# Side-chain replacements in a nanobody against a bacterial C_GCAxxG_C_C family protein

Target, a bacterial C_GCAxxG_C_C family protein: MERREFLKSCSAGLALGAGALAANGVARAAEGKPELDADKLAKSAYEHFIPGGLTCCESVALAGCEALGVKSDLIPDITLGLAGGVGLQGQTCGSLTGAALVLSLGVAAQEKDYATKKKRTLQATARVYKQFEEQFGATNCRQLCGLDLTTPEGMQKLMGGVKKDVCSKFVDAAARTMTKELVGFQSAGAA

Starting nanobody (both chains numbered sequentially): QVQLVESGGGSVQAGGSLRLSCAASGSISSIQVMAWFRQAPGKGREGVAVIGKKTYYADAVKGRFTISQDNAKNTLYLQMNSLKPEDTAMYYCAANTIEAVRFAAFKEEVYDYWGQGTQVTVSS

A model of the two together, with the target as the first chain:
């Protein structure tokens, strides 16, 4: 009762011009050209990941969302299930899935047409994925790190050094490649 | 449980050769990758050579060192030729149940099983 009644009383008088106002009121990346720098985003992701103690997916997602000006109480929590290659199963690296989430938000901030948004998001994500795969020779966490995170021993190795000395390189690389794509979105919009 | 025991270390003059051995025993059927690491005085432990489905060498030893296995004897070898004083180090055998990508395969943190090491000293 309280929340729905409050929202209805706030919106009732604005419906007539709302379509144009809503279109002009894009909250994300509406500032036009935020400064996107691959070194800065990679450093931010690293700081979330190593001194911050977060997962690879959380770290990349936070760095990207901060750079885009995206704020939500759901970030980074919506990324937790992607940790350890999806629930510790050693599949797709969380740095890549975090990049995929950020690219989705970056495209959505600039494109409202569903078909175009879907196409651009999937194409950008595929480029990040393929560059990562070319650079490292795999994309699944198990092969990237040589760990089985479903075991206590694998988790102990992760936290005992592999996170800092191995996974941090994957976070850095994904953050940089993601940023290159985000810069491309800004350039395309400006043209 | 995997046990690794190195042997074959010693002193040799620069330009000489040594062959290191690492005998593996225990639950070795699960091992997918083995490696040699080394630690010089005052330095961190660094990867030297890795053997699994693929074989890798550190740049500093490429062309001089050869890693190999004798599966019938469960023994890993490192043939070290054209030795230099900078090759002086404690050499360790290592093993893991999962073969990592090249970058990670040279990181000591990836490996579960370690030998006690064998000293190699190269005098000028």
């Amino acid at each position: 009762m309280e929340r729905r009644e409050f929202l209805k009383s706030c919106s009732a008088g604005l419906a007539l011009g709302a379509g144009a106002l809503a279109a002009n009121g894009v909250a994300r990346a509406a500032e036009g050209k935020p400064e996107l720098d691959a070194d800065k985003l990679a450093k931010s992701a690293y700081e979330h990941f190593i001194p911050g103690g977060l997962t690879c997916c959380e770290s990349v997602a936070l760095a990207g969302c901060e750079a885009l000006g995206v704020k939500s109480d759901l970030i980074p929590d919506i990324t937790l299930g992607l940790a350890g290659g999806v629930g510790l199963q050693g599949q797709t690296c969380g740095s890549l899935t975090g990049a995929a989430l950020v690219l989705s938000l970056g495209v959505a901030a600039q494109e409202k047409d569903y078909a175009t948004k879907k196409k651009r998001t999937l194409q950008a994500t595929a480029r990040v994925y393929k560059q990562f795969e070319e650079q490292f020779g795999a994309t699944n966490c198990r092969q990237l790190c040589g760990l089985d995170l479903t075991t206590p021993e694998g988790m102990q190795k992760l936290m005992g050094g592999v996170k800092k000395d191995v996974c941090s390189k994957f976070v850095d690389a994904a953050a940089r490649t993601m940023t290159k794509e985000l810069v491309g979105f800004q350039s395309a919009g400006a043209a | 449980q995997v046990q690794l025991v190195e042997s074959g270390g010693g002193s040799v003059q620069a330009g000489g050769s040594l062959r290191l051995s690492c005998a593996a025993s225990g639950s070795i059927s699960s091992i997918q990758v083995m490696a040699w690491f080394r630690q010089a005085p005052g330095k961190g432990r660094e990867g030297v050579a890795v053997i699994g489905k693929k074989t890798y060498y550190a740049d500093a030893v490429k062309g001089r060192f050869t890693i190999s296995q004798d599966n019938a004897k469960n023994t890993l070898y490192l043939q070290m030729n054209s030795l230099k004083p900078e090759d002086t180090a404690m050499y360790y055998c290592a093993a893991n149940t999962i073969e990592a990508v090249r970058f990670a395969a040279f990181k000591e943190e990836v490996y579960d099983y370690w030998g006690q090491g064998t000293q190699v000293t190269v005098s000028s």

All structures and binding effects described here came from computational prediction, not from laboratory measurement.

## p.Asn96Leu

The first candidate replaced Asn96 in the binder's CDR3 loop, which hydrogen-bonded to target Lys157 and the Gly146 backbone. Predicted affinity increased, and the candidate became the running best. Leu96 only grazed Gly146, but binder Glu99 and Val101 made new contacts with target Gln143, and binder Ala104 exchanged target Val166 for Cys145. The benefit probably came from this resettling of the loop.

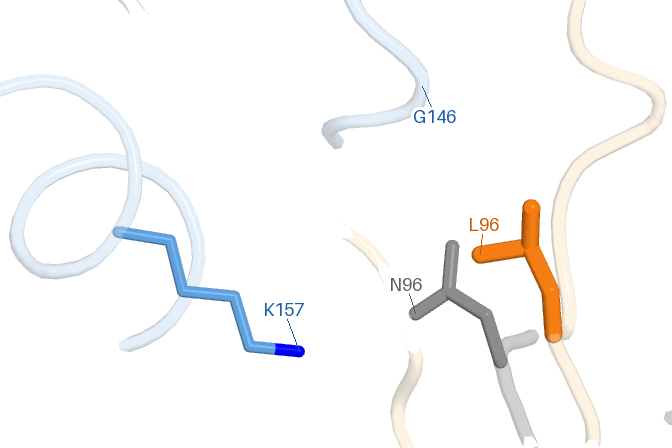
p.Asn96Leu with target Gly146 and Lys157; close-ups show old side chains in gray, new ones in orange and target residues in blue. Here and below, any dashes link polar atoms that lie close in one sampled model; only those that persist from model to model count as bonds in the text.

## p.Lys107Tyr + p.Glu109Lys

Binder Lys107 rested against target Val166, while Glu109 lay near the like-charged target Asp165. The modelled interface improved, and both replacements were carried forward. Tyr107 covered target Gly161, Val162, Asp165 and Val166 and hydrogen-bonded to Asp165, while Lys109 brushed Lys157 and Gly160. Broader packing and relief of charge repulsion were both plausible causes, but could not be separated.

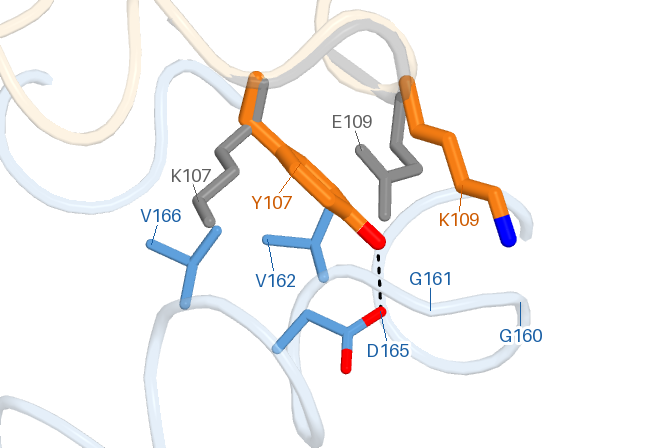
p.Lys107Tyr + p.Glu109Lys with target Gly160, Gly161, Val162, Asp165 and Val166.

## p.Ala104Gly + p.Asp112Asn

Binder Ala104 touched target Cys145, and Asp112 formed a salt bridge with target Lys157. Predicted affinity fell sharply, and the pair was discarded. No reliable binding geometry emerged. Glycine removes a methyl group and loosens the backbone, while asparagine removes the charge needed for a salt bridge, so either could have been responsible.

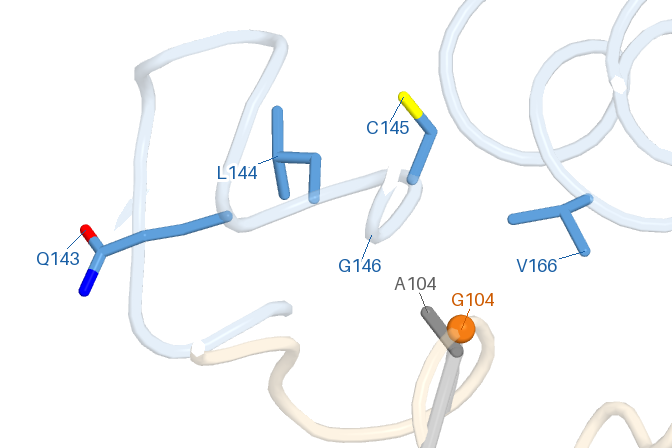
p.Ala104Gly with target Gln143, Leu144, Cys145, Gly146 and Val166.

## p.Phe103Tyr

The ring of binder Phe103 lay against target Val166 and Lys169. Predicted affinity was essentially unchanged, and phenylalanine stayed. Tyr103 kept the Lys169 contact but lost Val166, and its hydroxyl, apparently tolerated, found no hydrogen-bonding partner on the target.

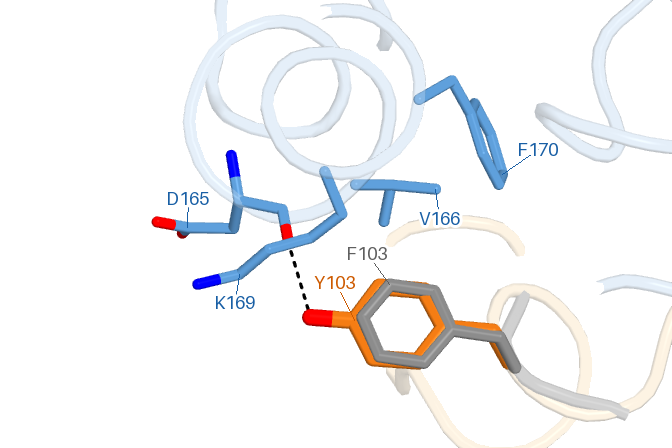
p.Phe103Tyr with target Asp165, Val166, Lys169 and Phe170.

## p.Leu96Phe + p.Val110Leu

Binder Leu96 skimmed target Gly146, while Val110 contacted target Leu147 and hydrogen-bonded through its backbone to Lys157. This candidate was a much poorer predicted binder and was dropped. Both larger residues reached Gly146, and Leu110 also met Val162. However, the backbone bonds from binder Glu99 to target Gln143 and binder Tyr111 to target Lys157 disappeared, suggesting that added bulk had displaced the loop.

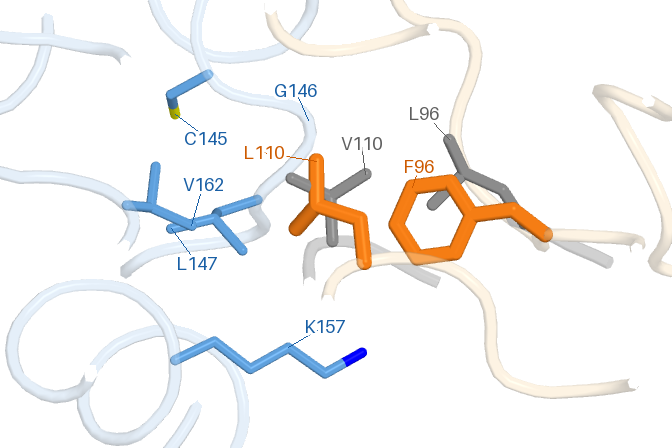
p.Val110Leu + p.Leu96Phe with target Cys145, Gly146, Leu147, Lys157 and Val162.

## p.Val101Met

Binder Val101 nestled among target Phe136, Ala138, Gln143 and Leu144, and shared a main-chain hydrogen bond with Gln143. With methionine, predicted affinity was lower, so valine remained. Met101 preserved the bond but traded Phe136 and Leu144 for Gly137. The long, flexible side chain seemed to fit this hydrophobic patch less well than a compact, branched one.

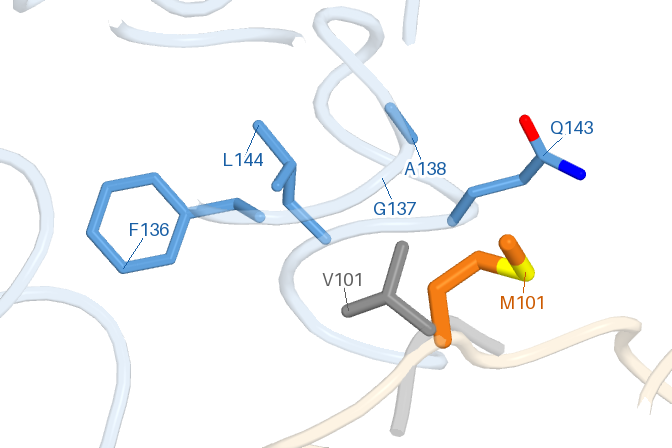
p.Val101Met with target Phe136, Gly137, Ala138, Gln143 and Leu144.

## p.Glu99Tyr

Binder Glu99 engaged target Gln143 through a backbone hydrogen bond. The modelled interface deteriorated severely, and the replacement was rejected. Tyr99 leaned on Gln143 without that bond, and binder Val101 lost target Phe136 and Ala138. Accommodating the ring may have pulled the neighbouring valine out of position.

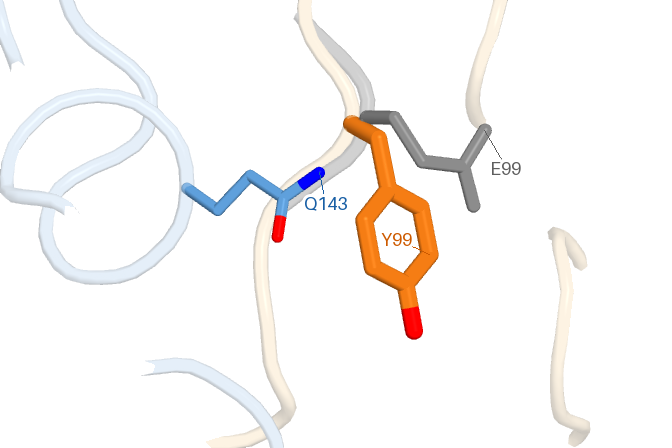
p.Glu99Tyr with target Gln143.

## p.Val110Leu

This candidate changed only binder Val110, the residue touching target Leu147 and bonded to Lys157. Predicted affinity decreased steeply, leaving the running best in place. Leu110 again added target Gly146 and Val162, while binder Glu99 lost its backbone bond and Val101 lost target Phe136 and Gln143. Leucine alone was therefore enough for a large predicted loss, probably because its local contacts came at the expense of the loop's fit elsewhere.

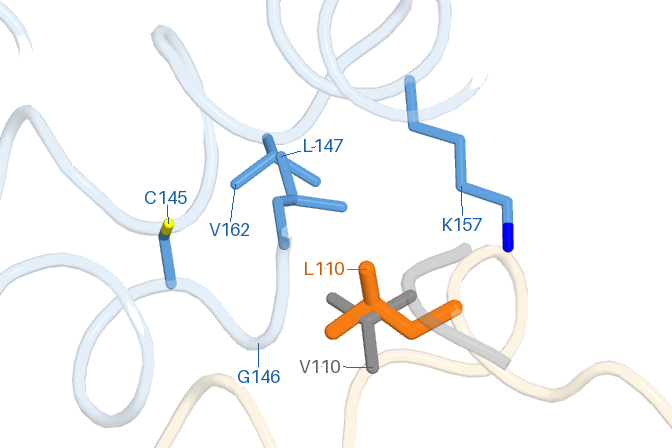
p.Val110Leu with target Cys145, Gly146, Leu147, Lys157 and Val162.

## p.Ala104Val

The methyl group of binder Ala104 sat against target Cys145. Predicted affinity fell with valine, and alanine was retained. Val104 touched both Cys145 and Val166, so the contacts did not explain the decline. The space may have been too tight for a branched side chain.

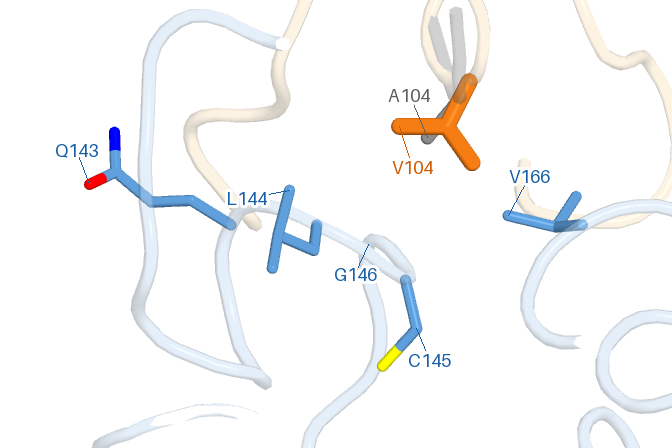
p.Ala104Val with target Gln143, Leu144, Cys145, Gly146 and Val166.

## p.Leu96Asn + p.Tyr107Thr

Binder Leu96, in marginal contact with target Gly146, reverted to asparagine, and threonine replaced Tyr107, which spanned target Gly161, Val162, Asp165 and Val166. The result was a poorer predicted binder and was set aside. Asn96 regained its bond to the Gly146 backbone, but Thr107 reached only Val166, and the hold of binder Glu99 and Val101 on target Gln143 loosened. Reduced coverage and a shifted loop could both have contributed.

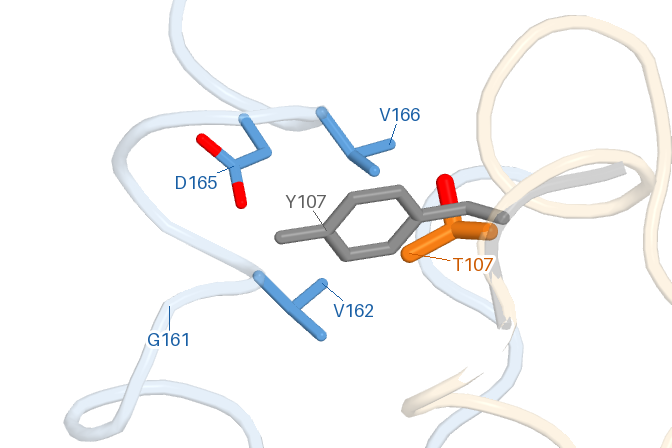
p.Tyr107Thr with target Gly161, Val162, Asp165 and Val166.

## p.Ala100Thr

Binder Ala100 lightly touched target Gln143 and Gly146. Predicted affinity decreased, and threonine was not adopted. Thr100 hydrogen-bonded to the Gln143 backbone, but binder Glu99 lost its own bond to that residue. The new interaction apparently failed to compensate for disturbing the existing arrangement.

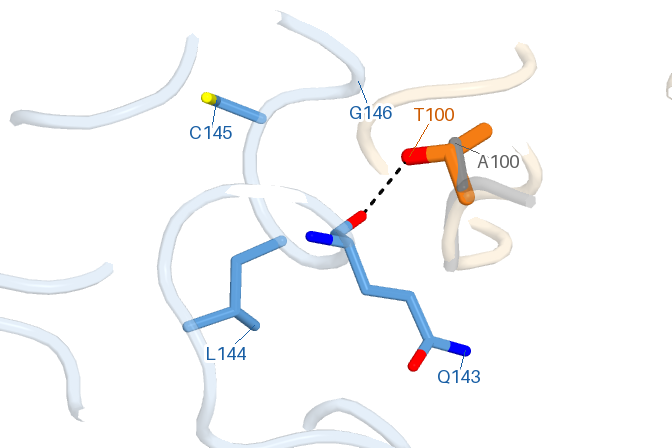
p.Ala100Thr with target Gln143, Leu144, Cys145 and Gly146.

## p.Ala100Gly + p.Val101Trp

This candidate altered binder Ala100, beside target Gln143 and Gly146, and Val101, seated against target Phe136, Ala138, Gln143 and Leu144. Predicted affinity was far lower, and neither replacement was kept. The binder could not be placed on the target with confidence. Tryptophan may have been too large for the patch, or glycine may have made the loop too flexible.

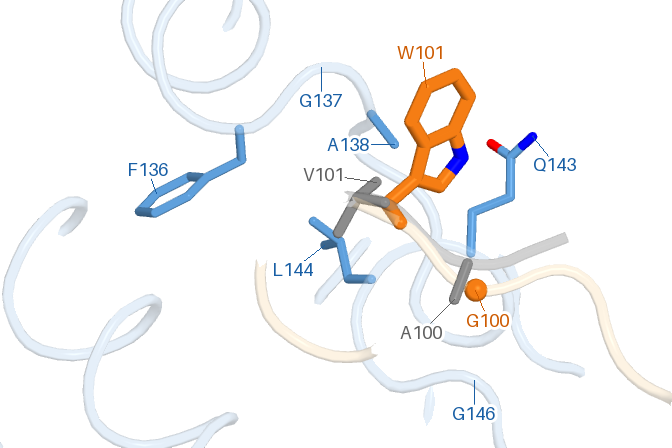
p.Val101Trp + p.Ala100Gly with target Phe136, Gly137, Ala138, Gln143, Leu144 and Gly146.

## p.Val101Ser

Serine replaced binder Val101, removing the methyl groups from the patch around target Phe136 and Leu144. The modelled interface deteriorated greatly, so the running best stood. Ser101 kept the main-chain bond to Gln143, touched Leu144 and bonded to its backbone, but lost Phe136 and Ala138. Binder Glu99 and Tyr111 also lost their backbone bonds. Together with the methionine result, this suggested that the site needed a nonpolar side chain of about valine's size.

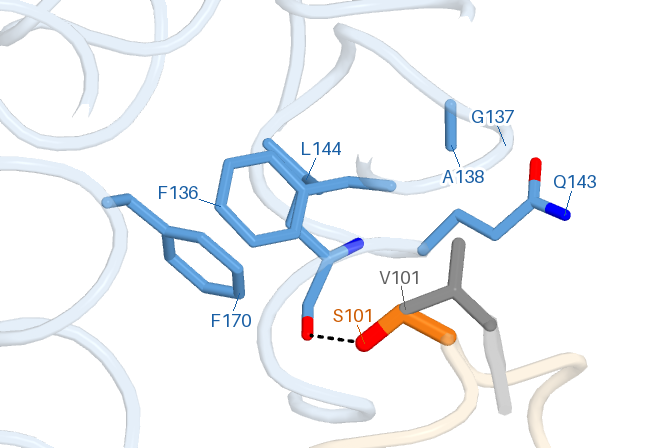
p.Val101Ser with target Phe136, Gly137, Ala138, Gln143, Leu144 and Phe170.

## p.Tyr111Leu

Binder Tyr111 contacted the target only through a backbone hydrogen bond to Lys157. Leucine made the candidate a poorer predicted binder, and tyrosine stayed. The bond survived, and binder Val110 gained target Gly146, so no lost contact accounted for the result. The ring may have supported the loop's own shape.

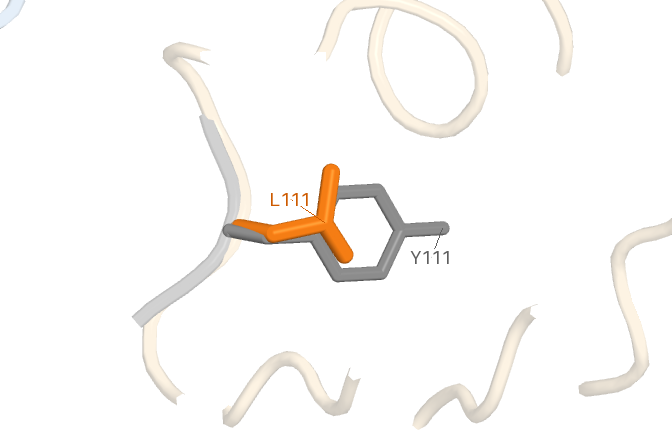
p.Tyr111Leu, with no target residue near enough to be drawn.

## p.Phe103Ile

Isoleucine replaced binder Phe103, which adjoined target Val166 and Lys169. Predicted affinity rose, making this candidate the running best. Ile103 kept both contacts and added target Phe136. A branched aliphatic side chain probably fitted between these helical residues better than either aromatic ring had.

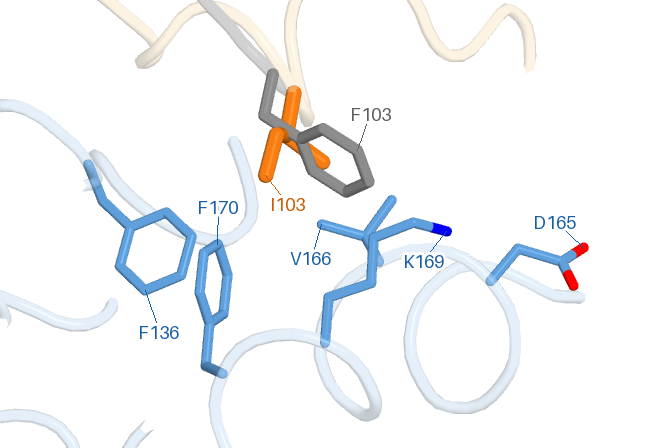
p.Phe103Ile with target Phe136, Asp165, Val166, Lys169 and Phe170.

## p.Thr55Ile

Binder Thr55, in CDR2, had no persistent contact with the target. Predicted affinity held about level, and threonine was kept. Ile55 also stayed clear of the target, which likely explained why the added hydrophobicity made little difference.

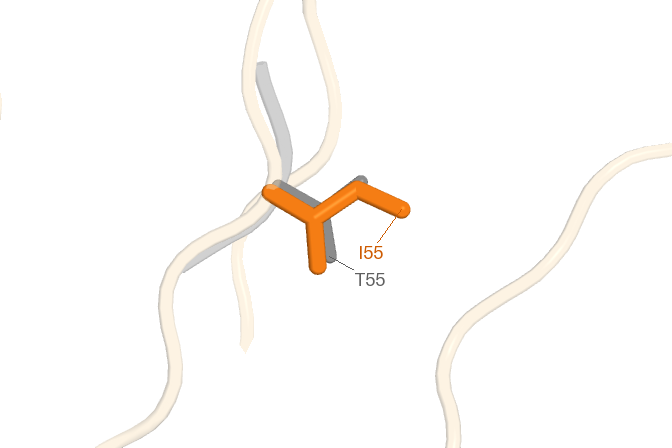
p.Thr55Ile, with no target residue close enough to appear.

## p.Ala100Ser + p.Val110Glu

Binder Ala100 grazed target Gln143 and Gly146, while Val110 now lay against target Val162 and retained its backbone bond to Lys157. Predicted affinity fell drastically, and the pair was rejected. The prediction yielded no trustworthy arrangement of the complex. A carboxylate among nonpolar neighbours may have been costly, although a contribution from Ser100 could not be excluded.

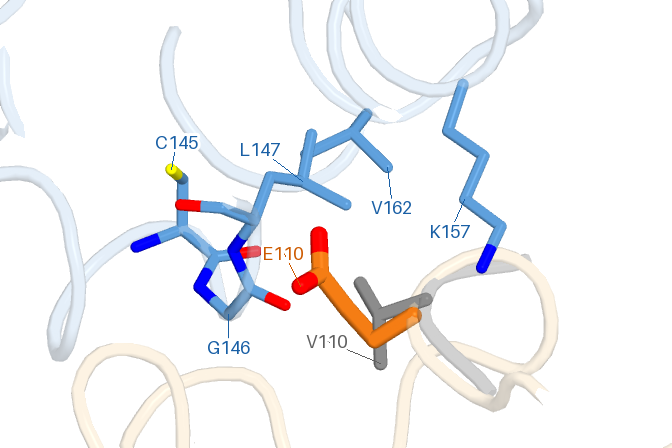
p.Val110Glu, overlaid on the earlier design's pose, with target Cys145, Gly146, Leu147, Lys157 and Val162.

## p.Asn96Leu + p.Phe103Ile + p.Lys107Tyr + p.Glu109Lys

The best design overall carried these four replacements. Its predicted affinity was far higher than that of the starting nanobody, and its interface was modelled with confidence.

Final sequence: QVQLVESGGGSVQAGGSLRLSCAASGSISSIQVMAWFRQAPGKGREGVAVIGKKTYYADAVKGRFTISQDNAKNTLYLQMNSLKPEDTAMYYCAALTIEAVRIAAFYEKVYDYWGQGTQVTVSS

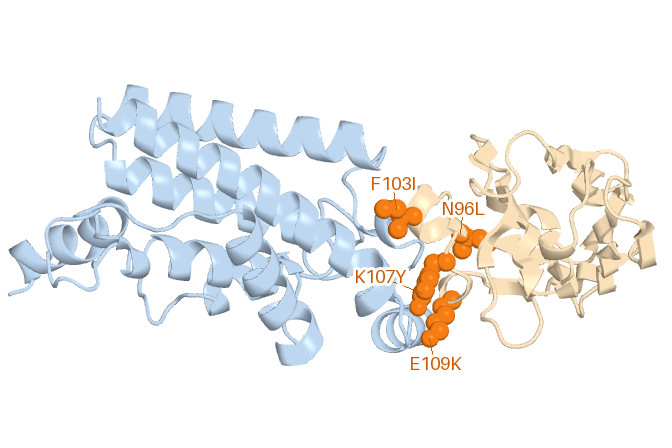
The final complex, with the target in pale blue, the binder in pale orange and the side chains that differ from the start as orange spheres.

## What the predictions favored

The modelled interface was carried by CDR3, and the predictions favored compact hydrophobic residues along its middle. Binder Val101 suited target Ala138, Gln143 and Leu144, Ile103 suited Phe136, Val166 and Lys169, and Ala104 suited Cys145. Binder Ile98, never varied, lay across target Arg142, Gly146, Leu147 and Asp148. At binder position 96, leucine was preferred to asparagine despite making little contact.

Polar contacts secured this packing. The backbones of binder Glu99 and Val101 bonded to target Gln143, while target Lys157 engaged the backbones of binder Val110 and Tyr111 and the carboxylate of Asp112. Near target Asp165, the favored combination was an aromatic hydrogen-bond donor at binder position 107 and lysine rather than an acid at 109. In the final model, these two also bonded to the backbones of target Gly161 and Gly160, respectively.

The predictions disfavored larger side chains at binder positions 99, 100, 101, 104 and 110, a small polar residue at 101, and leucine in place of Tyr111. The pairs that introduced glycine, one also removing the charge at 112, and the pair that placed an acid at 110 fared very badly. New local contacts did not pay off when they came with a weaker hold on target Gln143.